# Substitutions in a minibinder against a bacterial CBS domain-containing protein

The target is a bacterial CBS domain-containing protein.

Target sequence: MISEKIERLVVLLDEDKSAYEAALLMSDKHIGSVVVTRASRVIGLFTERDLMRQVVAKRRDPGEVKIKEVMRTDIVRVAPRDEVKHCIKLMKQNQCRHLLVFESTAFIGIISLRDLLLLLLEEKEELIHQLTKYVTS

Starting binder sequence: DDEEEEKEEEFEELLSNEFMRDFWALILEVIARLLAEFAKAISKTSSEDDQEIIYEEAAEIIQEILSLFFDDDDEIIEFFADEIEELFEEERKQ

A model of the two together, with the target as the first chain:
């Protein structure tokens, strides 16, 4: 289950804010993404990668670009009880590195590919530790 | 062998995809850390029978992880599983 790795302290930003404002929030809060809203409704995601590729690399002025122009809106939704393997396959299929987590219609948070892989790593490291204790006892 | 050449060409095609390169970097990081844990487990084990159990579990775990990124029918999974198994066999000889 993915519930333990959901980032619940998510920074929200209105769609009419600039890419510069998003960059400041990501820098000040030491986070790699902001969730974009329209009248408090979650509508998309804007990441450091989006800033680099859609704004900076295209030589656009971050202060003049609104995040609704460059955000991703095709973000896949999952539930807190979904399995890690399912979520990773969705990320592969949709070529995305983040999923929005909803319980029914309620936005809960986001989860990243790196967080899911770290969870898998922790689980497998514990299995190896237990196996080692078994065979050395 | 033409089969080995074909597998190497499939791997290079996967690396040409920017999204798959990001996935592959994360997979390699996870695999490398797991290999280090298995090496520690092997070093603590004196019995060849117990070492074989550890190697079999390692192969199963690594294949499970690879299956998250590649389809079960994907020949690339077999290629990496074979390479990893050879690495573990070389460690066991030491």
């Amino acid at each position: 289950m993915i519930s333990e790795k959901i980032e619940r302290l998510v920074v929200l930003l209105d769609e009419d804010k600039s890419a510069y404002e998003a960059a400041l929030l990501m820098s000040d809060k030491h986070i790699g993404s902001v969730v974009v809203t329209r009248a408090s409704r979650v509508i998309g995601l804007f990441t450091e990668r989006d800033l680099m590729r859609q704004v900076v690399a295209k030589r656009r002025d971050p202060g003049e670009v609104k995040i609704k122009e460059v955000m991703r809106t095709d973000i896949v939704r999952v539930a807190p009880r979904d399995e890690v393997k399912h979520c990773i396959k969705l990320m592969k299929q949709n070529q995305c590195r983040h999923l929005l987590v909803f319980e029914s219609t309620a936005f809960i948070g986001i989860i990243s590919l790196r967080d899911l892989l770290l969870l898998l790593l922790e689980e497998k490291e514990e299995l190896i530790h237990q196996l080692t204790k078994y065979v050395t006892s | 062998d033409d089969e080995e050449e074909e597998k190497e060409e499939e791997f290079e095609e996967l690396l040409s995809n920017e999204f798959m390169r990001d996935f592959w970097a994360l997979i390699l990081e996870v695999i490398a850390r797991l290999l280090a844990e298995f090496a520690k487990a092997i070093s603590k084990t004196s019995s060849e029978d117990d070492q074989e159990i550890i190697y079999e579990e390692a192969a199963e775990i690594i294949q499970e992880i690879l299956s998250l990124f590649f389809d079960d029918d994907d020949e690339i999974i077999e290629f990496f599983a074979d390479e990893i198994e050879e690495l573990f066999e070389e460690e066991r000889k030491q």

Nothing here has been measured: all structures and all effects on binding are a model's predictions.

(1) The first variant has methionine in place of Arg33 and aspartate in place of Glu64. In the starting binder, which serves as the template, Arg33 touches target Leu121 and forms a salt bridge with Glu125, while Glu64 pairs with target Lys85 and Lys124. With these substitutions, the binder ends up with far worse predicted binding. The model cannot place it reliably on the target. Removing one charge and shortening the reach of another may break the salt bridges, but neither substitution can be blamed alone.

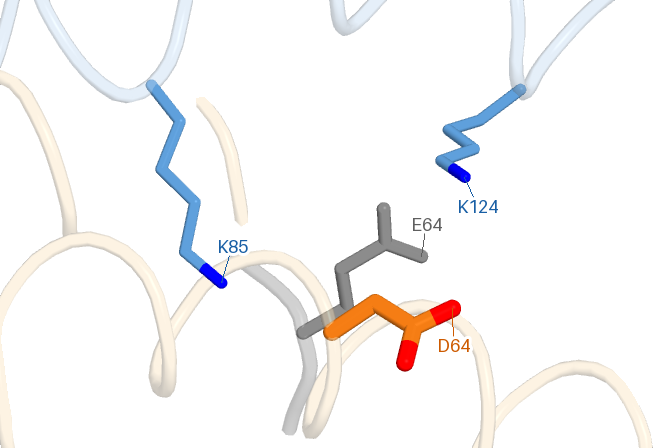
Aspartate in place of Glu64 near target Lys85 and Lys124, with the old side chain gray, the new one orange and target residues blue. Each close-up shows one of several predicted models, with close polar atoms joined by dashes; only those that persist from model to model count as bonds in the text.

(2) Glycine in place of Asp50 is combined with leucine in place of Glu57, both in the binder's third helix. Asp50 rests against target Val135, and Glu57 against target Leu131. According to the prediction, this variant binds better than the template, and both substitutions are carried forward in a new template. Gly50 only grazes Val135, but Leu57 meets target Leu127, Ile128 and Leu131, and binder Ile53 gains contact with Leu131 and Val135. This nonpolar stretch probably suits hydrocarbon better than carboxylates, although the two contributions are not separated.

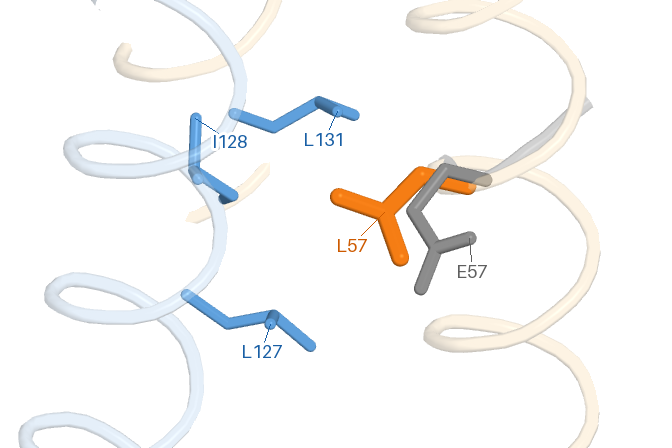
Leucine in place of Glu57, with target Leu127, Ile128 and Leu131.

(3) Threonine in place of Glu18 alters a residue of the second helix that forms a salt bridge with target Arg53. If this substitution is made, the binder is expected to bind about equally well, so the template stays. Thr18 loses the bridge and only brushes target Arg49. The ion pair may be worth little, as is common where water competes for the charges.

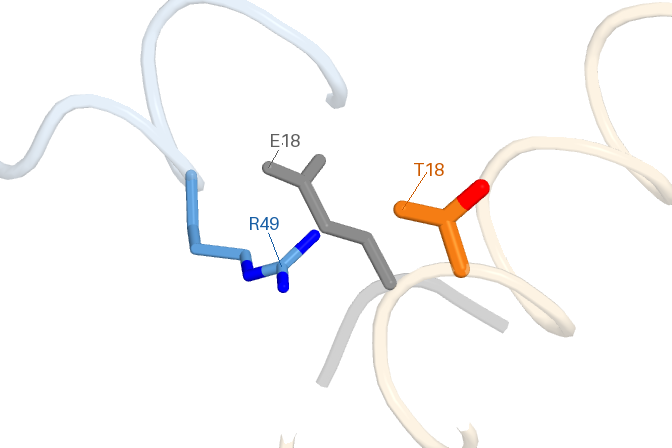
Threonine in place of Glu18 near target Arg49, with the old binder superimposed on the new pose.

(4) This variant has methionine in place of both Phe19 and Leu28 in the second helix. Phe19 lies against target Lys92, Gln95, Cys96 and Arg97, whereas Leu28 has no lasting contact with the target. As for this pair, the binder ends up binding about as well as before in the model, and neither is kept. Met19 retains contact with Lys92 and Gln95, and Met28 stays out of the interface. A flexible nonpolar chain seems able to stand in for the ring in this setting.

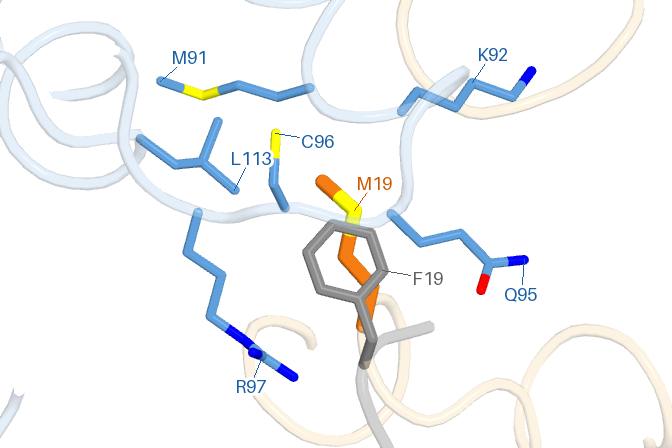
Methionine in place of Phe19, with target residues including Lys92, Gln95, Cys96 and Arg97.

(5) Glutamine in place of Glu37 accompanies lysine in place of Phe38. Both original residues, in the second helix, touch target Ile128, and Glu37 also lies against the like-charged target Glu125. The prediction is that this variant binds far worse than the template. No dependable bound structure emerges. Since glutamine should ease the repulsion, the likelier cause is the exchange of an aromatic ring for a charge beside Ile128, though Lys38 is not tested alone.

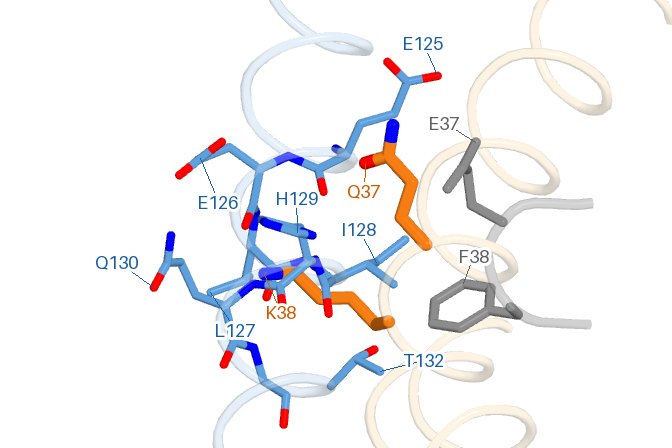
Lysine in place of Phe38 and glutamine in place of Glu37, overlaid on the template's pose beside target Glu125 through Thr132.

(6) Tyrosine in place of Ile53 enlarges a side chain of the third helix that touches target Leu131 and Val135. If this change is made, the binder is predicted to bind about equally well, and Ile53 is retained. Tyr53 keeps those contacts and forms a hydrogen bond to the backbone of Leu131. Binder Lys44 reaches target Thr136, but binder Leu57 loses target Leu127 and Ile128, so the gains and losses may cancel.

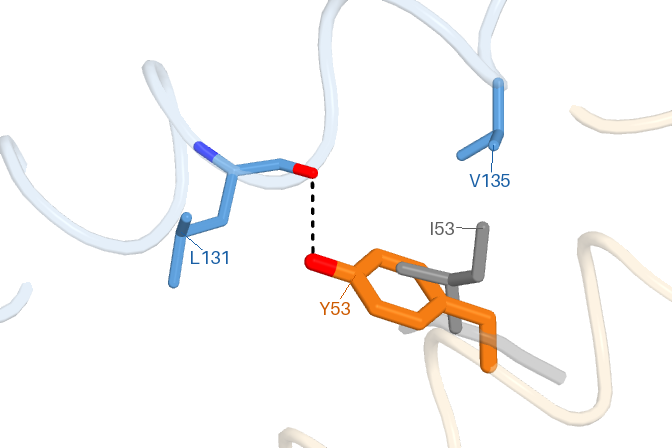
Tyrosine in place of Ile53, with target Leu131 and Val135.

(7) Glutamine in place of Leu68 puts an amide where the third helix meets target Ile88. With this substitution, the binder ends up with worse computed binding. Gln68 touches target Leu120 instead, while binder Ile61 and Ile65 gain target Leu127 and Lys124, respectively. However, binder Glu64 loses its salt bridge to target Lys85, and binder Leu57 parts from target Ile128. The nonpolar contact with Ile88 probably helps seat the whole helix.

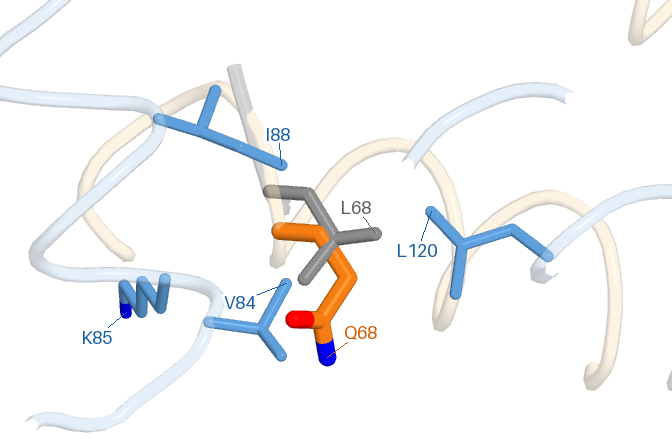
Glutamine in place of Leu68 near target Val84, Lys85, Ile88 and Leu120, with the old binder superimposed on the new pose.

(8) Tryptophan in place of Glu18 is paired with tyrosine in place of Phe19. In the template, Glu18 bridges to target Arg53, and Phe19 contacts target Lys92 and the loop from Gln95 to Arg97. According to the prediction, the variant binds much as the template does, and it is not adopted. Trp18 finds no stable partner, and Tyr19 merely skims target Arg49. The contacts do not explain why these losses cost so little.

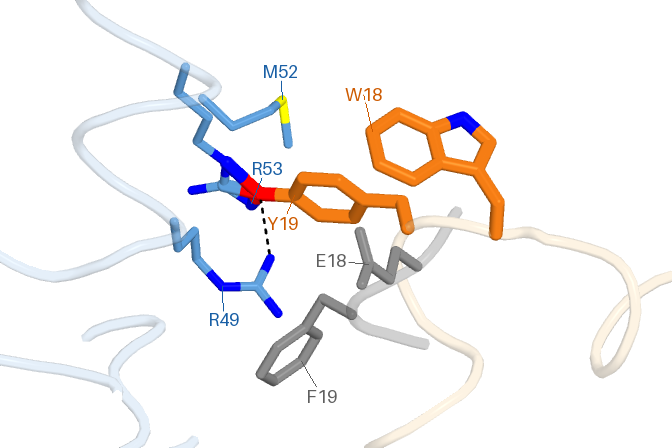
Tyrosine in place of Phe19 and tryptophan in place of Glu18 near target Arg49, Met52 and Arg53, with the old binder superimposed on the new pose.

(9) Leucine in place of Ile61 moves the branch point of a third-helix side chain lying against target Lys124 and Ile128. If this substitution is made, the binder is expected to bind worse. Leu61 keeps both neighbors and adds target Leu127, so lost contacts cannot account for the result. The shape of isoleucine may simply fit better.

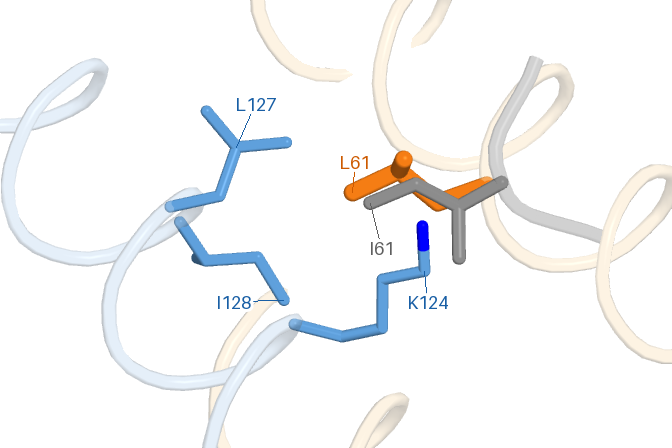
Leucine in place of Ile61, with target Lys124, Leu127 and Ile128.

(10) Isoleucine in place of Leu34 makes the opposite exchange in the second helix, where Leu34 touches target Leu121 and Lys124. Here the binder ends up binding worse in the model. Ile34 has the same partners, and binder Phe19 gains target Leu113, which leaves the decline unexplained by contacts. Branching next to the backbone may suit the helix or the local packing less well.

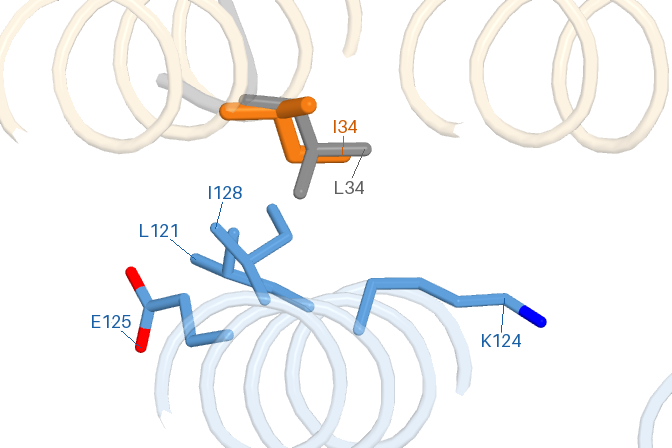
Isoleucine in place of Leu34, with target Leu121, Lys124, Glu125 and Ile128.

(11) Valine in place of Leu34 shortens the same side chain facing target Leu121 and Lys124. The model predicts that this variant binds worse than the template. Val34 makes only glancing contact with target Leu121 and Ile128. Valine and isoleucine both branch at the beta carbon, so together they suggest that this site needs leucine's shape and reach as well as its nonpolar character.

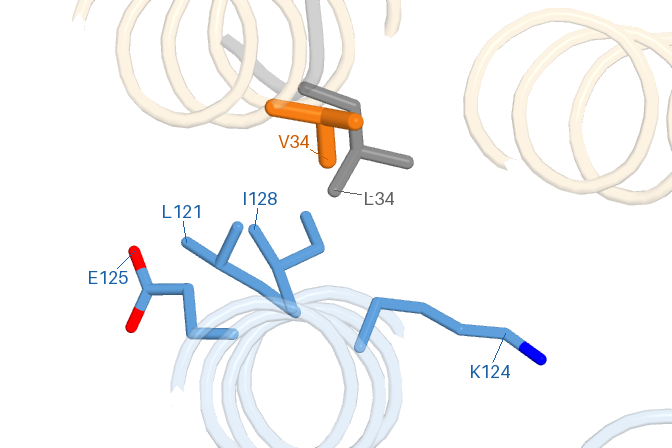
Valine in place of Leu34, with target Leu121, Lys124, Glu125 and Ile128.

(12) Glycine in place of Val30 removes a second-helix side chain that rests on target Leu121. If this change is made, binding is predicted to be worse. Gly30 scarcely reaches Leu121, and binder Arg33 also loses contact with it. The likely costs are an uncovered nonpolar surface and a helix made less stable by glycine's flexibility.

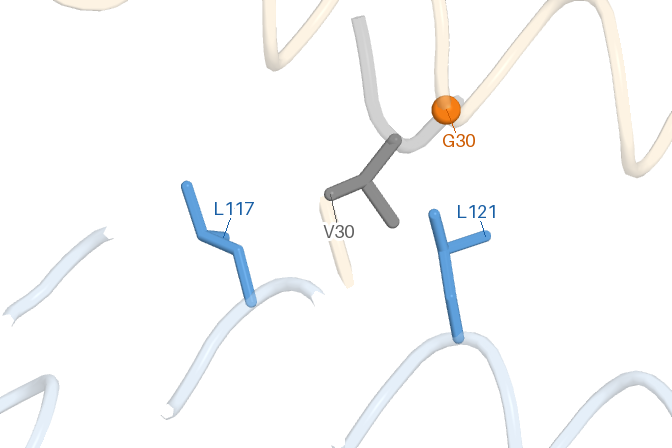
Glycine in place of Val30, with target Leu117 and Leu121.

(13) Arginine in place of Phe23, in the second helix, comes with methionine in place of Ile54, in the third. Phe23 touches target Lys92 and Leu113, and Ile54 touches target Val135. As for this combination, the binder ends up with worse predicted binding. Arg23 keeps Leu113 and donates hydrogen bonds to the backbone of target Met91 and Cys96. Met54 shifts to target Leu131 and Thr132, and binder Asp71 gains a salt bridge with Lys92. The new polar bonds may not repay the cost of partly burying a charge, but Met54 could also contribute.

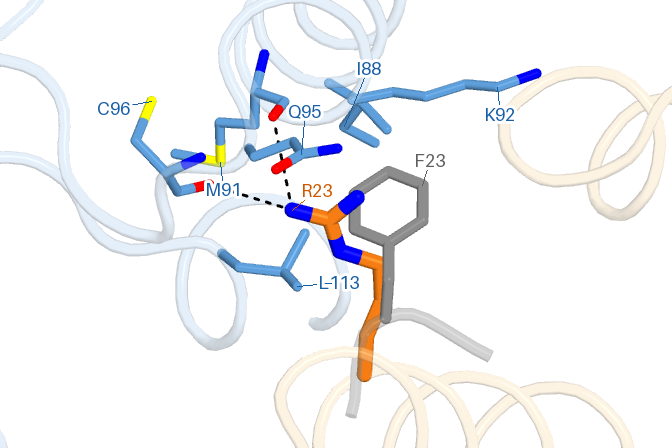
Arginine in place of Phe23, with target residues including Met91, Lys92, Cys96 and Leu113.

(14) Serine in place of Phe19 is combined with tyrosine in place of Lys44. Phe19 sits against target Lys92 and the adjoining loop, while Lys44, far along the same helix, only skirts target Thr132 and Thr136. According to the prediction, this variant binds worse than the template. Tyr44 remains equally peripheral, and Ser19 has just a faint contact with target Arg49. Lost bulk at position 19 is a plausible but unisolated cause. Lost contacts alone are insufficient, since Tyr19 gives up the same ones in variant 8 without a clear penalty.

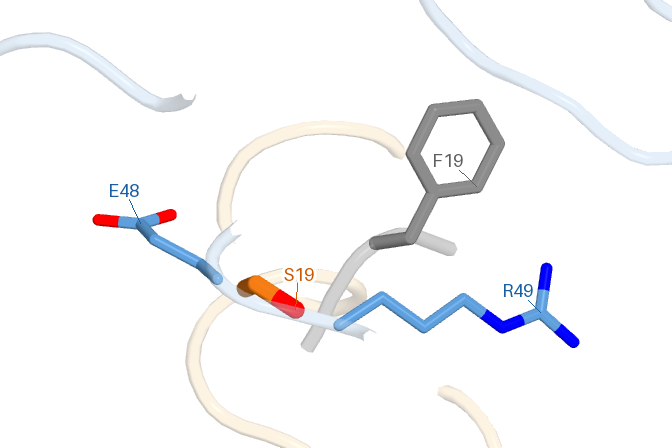
Serine in place of Phe19 near target Glu48 and Arg49, with the old binder superimposed on the new pose.

(15) Arginine in place of Leu26 introduces a charge where the second helix meets target Leu113 and Leu117. If this substitution is made, the binder is expected to bind far worse. The model settles on no trustworthy arrangement of the complex. A long cationic side chain probably fits poorly against these leucines, and nearby target Arg114 may repel it.

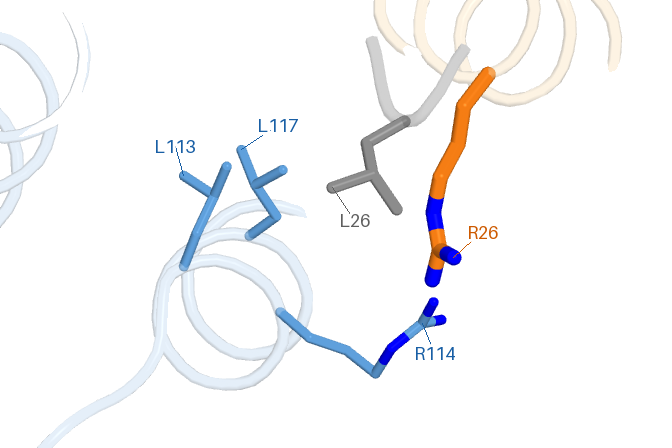
Arginine in place of Leu26, overlaid on the template's pose beside target Leu113, Arg114 and Leu117.

(16) Lysine in place of Glu37 reverses the charge of a residue lying against target Glu125 and Ile128. With this substitution, the binder ends up with far better predicted binding, and the variant becomes the template. Lys37 keeps both neighbors, while binder Phe19 gains target Leu113, binder Phe23 gains target Leu117, and binder Asp71 pairs with target Lys92. No salt bridge to Glu125 is modeled, so the benefit probably comes from relieving repulsion while lysine's methylenes still cover Ile128. This reading adds to the suspicion on Lys38 in variant 5, where the same acid is also removed.

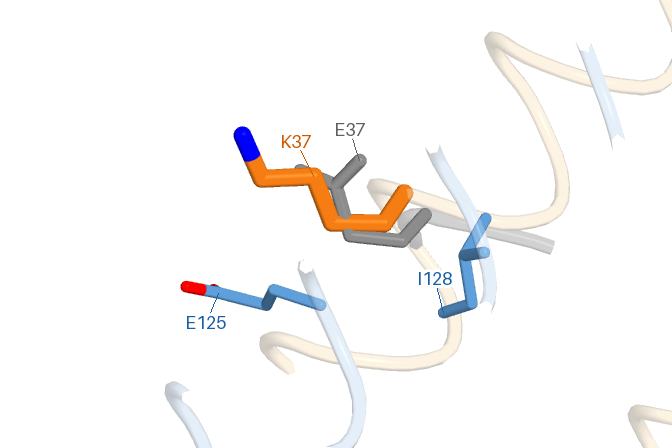
Lysine in place of Glu37, with target Glu125 and Ile128.

(17) Serine in place of Ala41 adds a hydroxyl where the second helix touches target Thr132. The prediction is that this variant binds about as well as the template, which keeps Ala41. Ser41 preserves the contact and forms a hydrogen bond to Thr132. That bond may only replace those the hydroxyls would otherwise make with water.

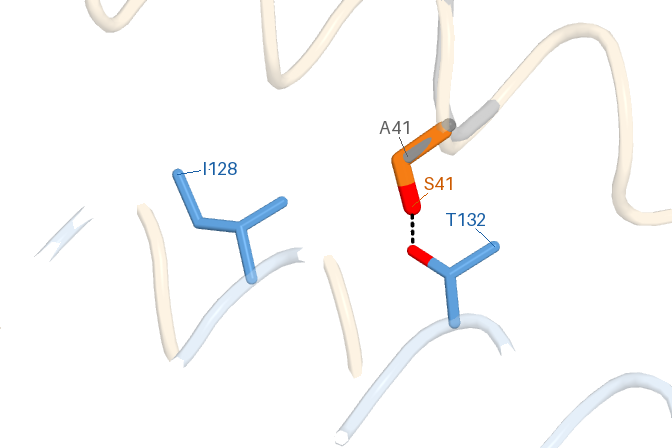
Serine in place of Ala41, with target Ile128 and Thr132.

(18) This variant has methionine in place of both Phe19 and Ile53. Phe19 now nestles among target Met91, Lys92, Gln95, Cys96, Arg97 and Leu113, and Ile53 touches target Leu131 and Val135. If both substitutions are made, the binder is predicted to bind far worse. Met53 keeps its partners and adds target Tyr134, but Met19 is left just brushing target Arg49. Despite some new contacts elsewhere, binder Asn17 loses its hydrogen bond to Gln95, and binder Glu18 its salt bridges to target Arg49 and Arg53. The losses cluster around position 19, yet Met19 is tolerated in variant 4, so the changed template or the pairing with Met53 may be responsible.

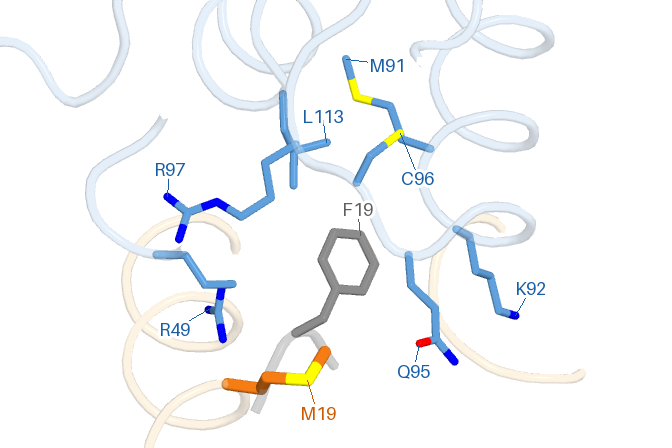
Methionine in place of Phe19, with target residues including Arg49, Met91, Lys92, Gln95 and Leu113.

The best design overall is variant 16, which is predicted to bind far better than the starting binder. It carries glycine in place of Asp50, leucine in place of Glu57 and lysine in place of Glu37.

Final binder sequence: DDEEEEKEEEFEELLSNEFMRDFWALILEVIARLLAKFAKAISKTSSEDGQEIIYELAAEIIQEILSLFFDDDDEIIEFFADEIEELFEEERKQ

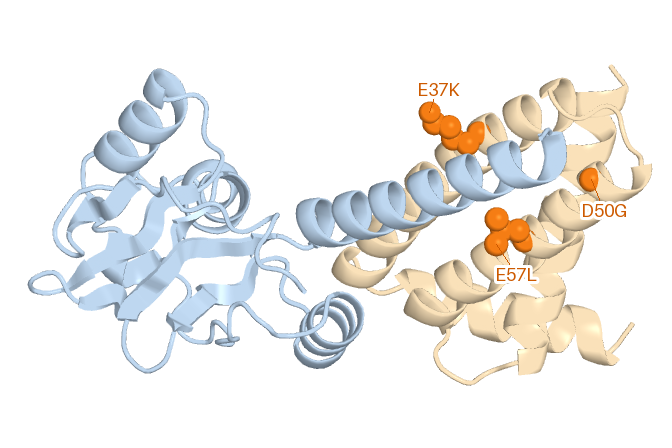
The whole final complex, with the target pale blue, the binder pale orange and the side chains that differ from the start as orange spheres.

The predictions favor a binder whose second and third helices present a closely fitted nonpolar face. Binder Phe23, Leu26, Val30 and Leu34 cover target Leu113, Leu117 and Leu121. Binder Phe38, Ile53 and Leu57 continue along the target from Leu127 to Val135, while binder Ile61 and Leu68 meet target Lys124 and Ile88. Shape appears to matter, with leucine preferred at binder position 34 and isoleucine at 61. Phenylalanine is the safest choice at 19, although other large residues are sometimes tolerated.

Around this face, the predictions favor complementary charge, above all lysine at binder position 37 beside target Glu125. The best design also sets binder Asp22, Glu29, Glu64 and Asp71 against basic target residues, though none is tested alone. Extra hydrogen bonds from binder positions 41 and 53 bring no clear predicted gain. The features to avoid are an acid facing target Glu125, charged or polar groups within the nonpolar face, and shortened side chains over target Leu121.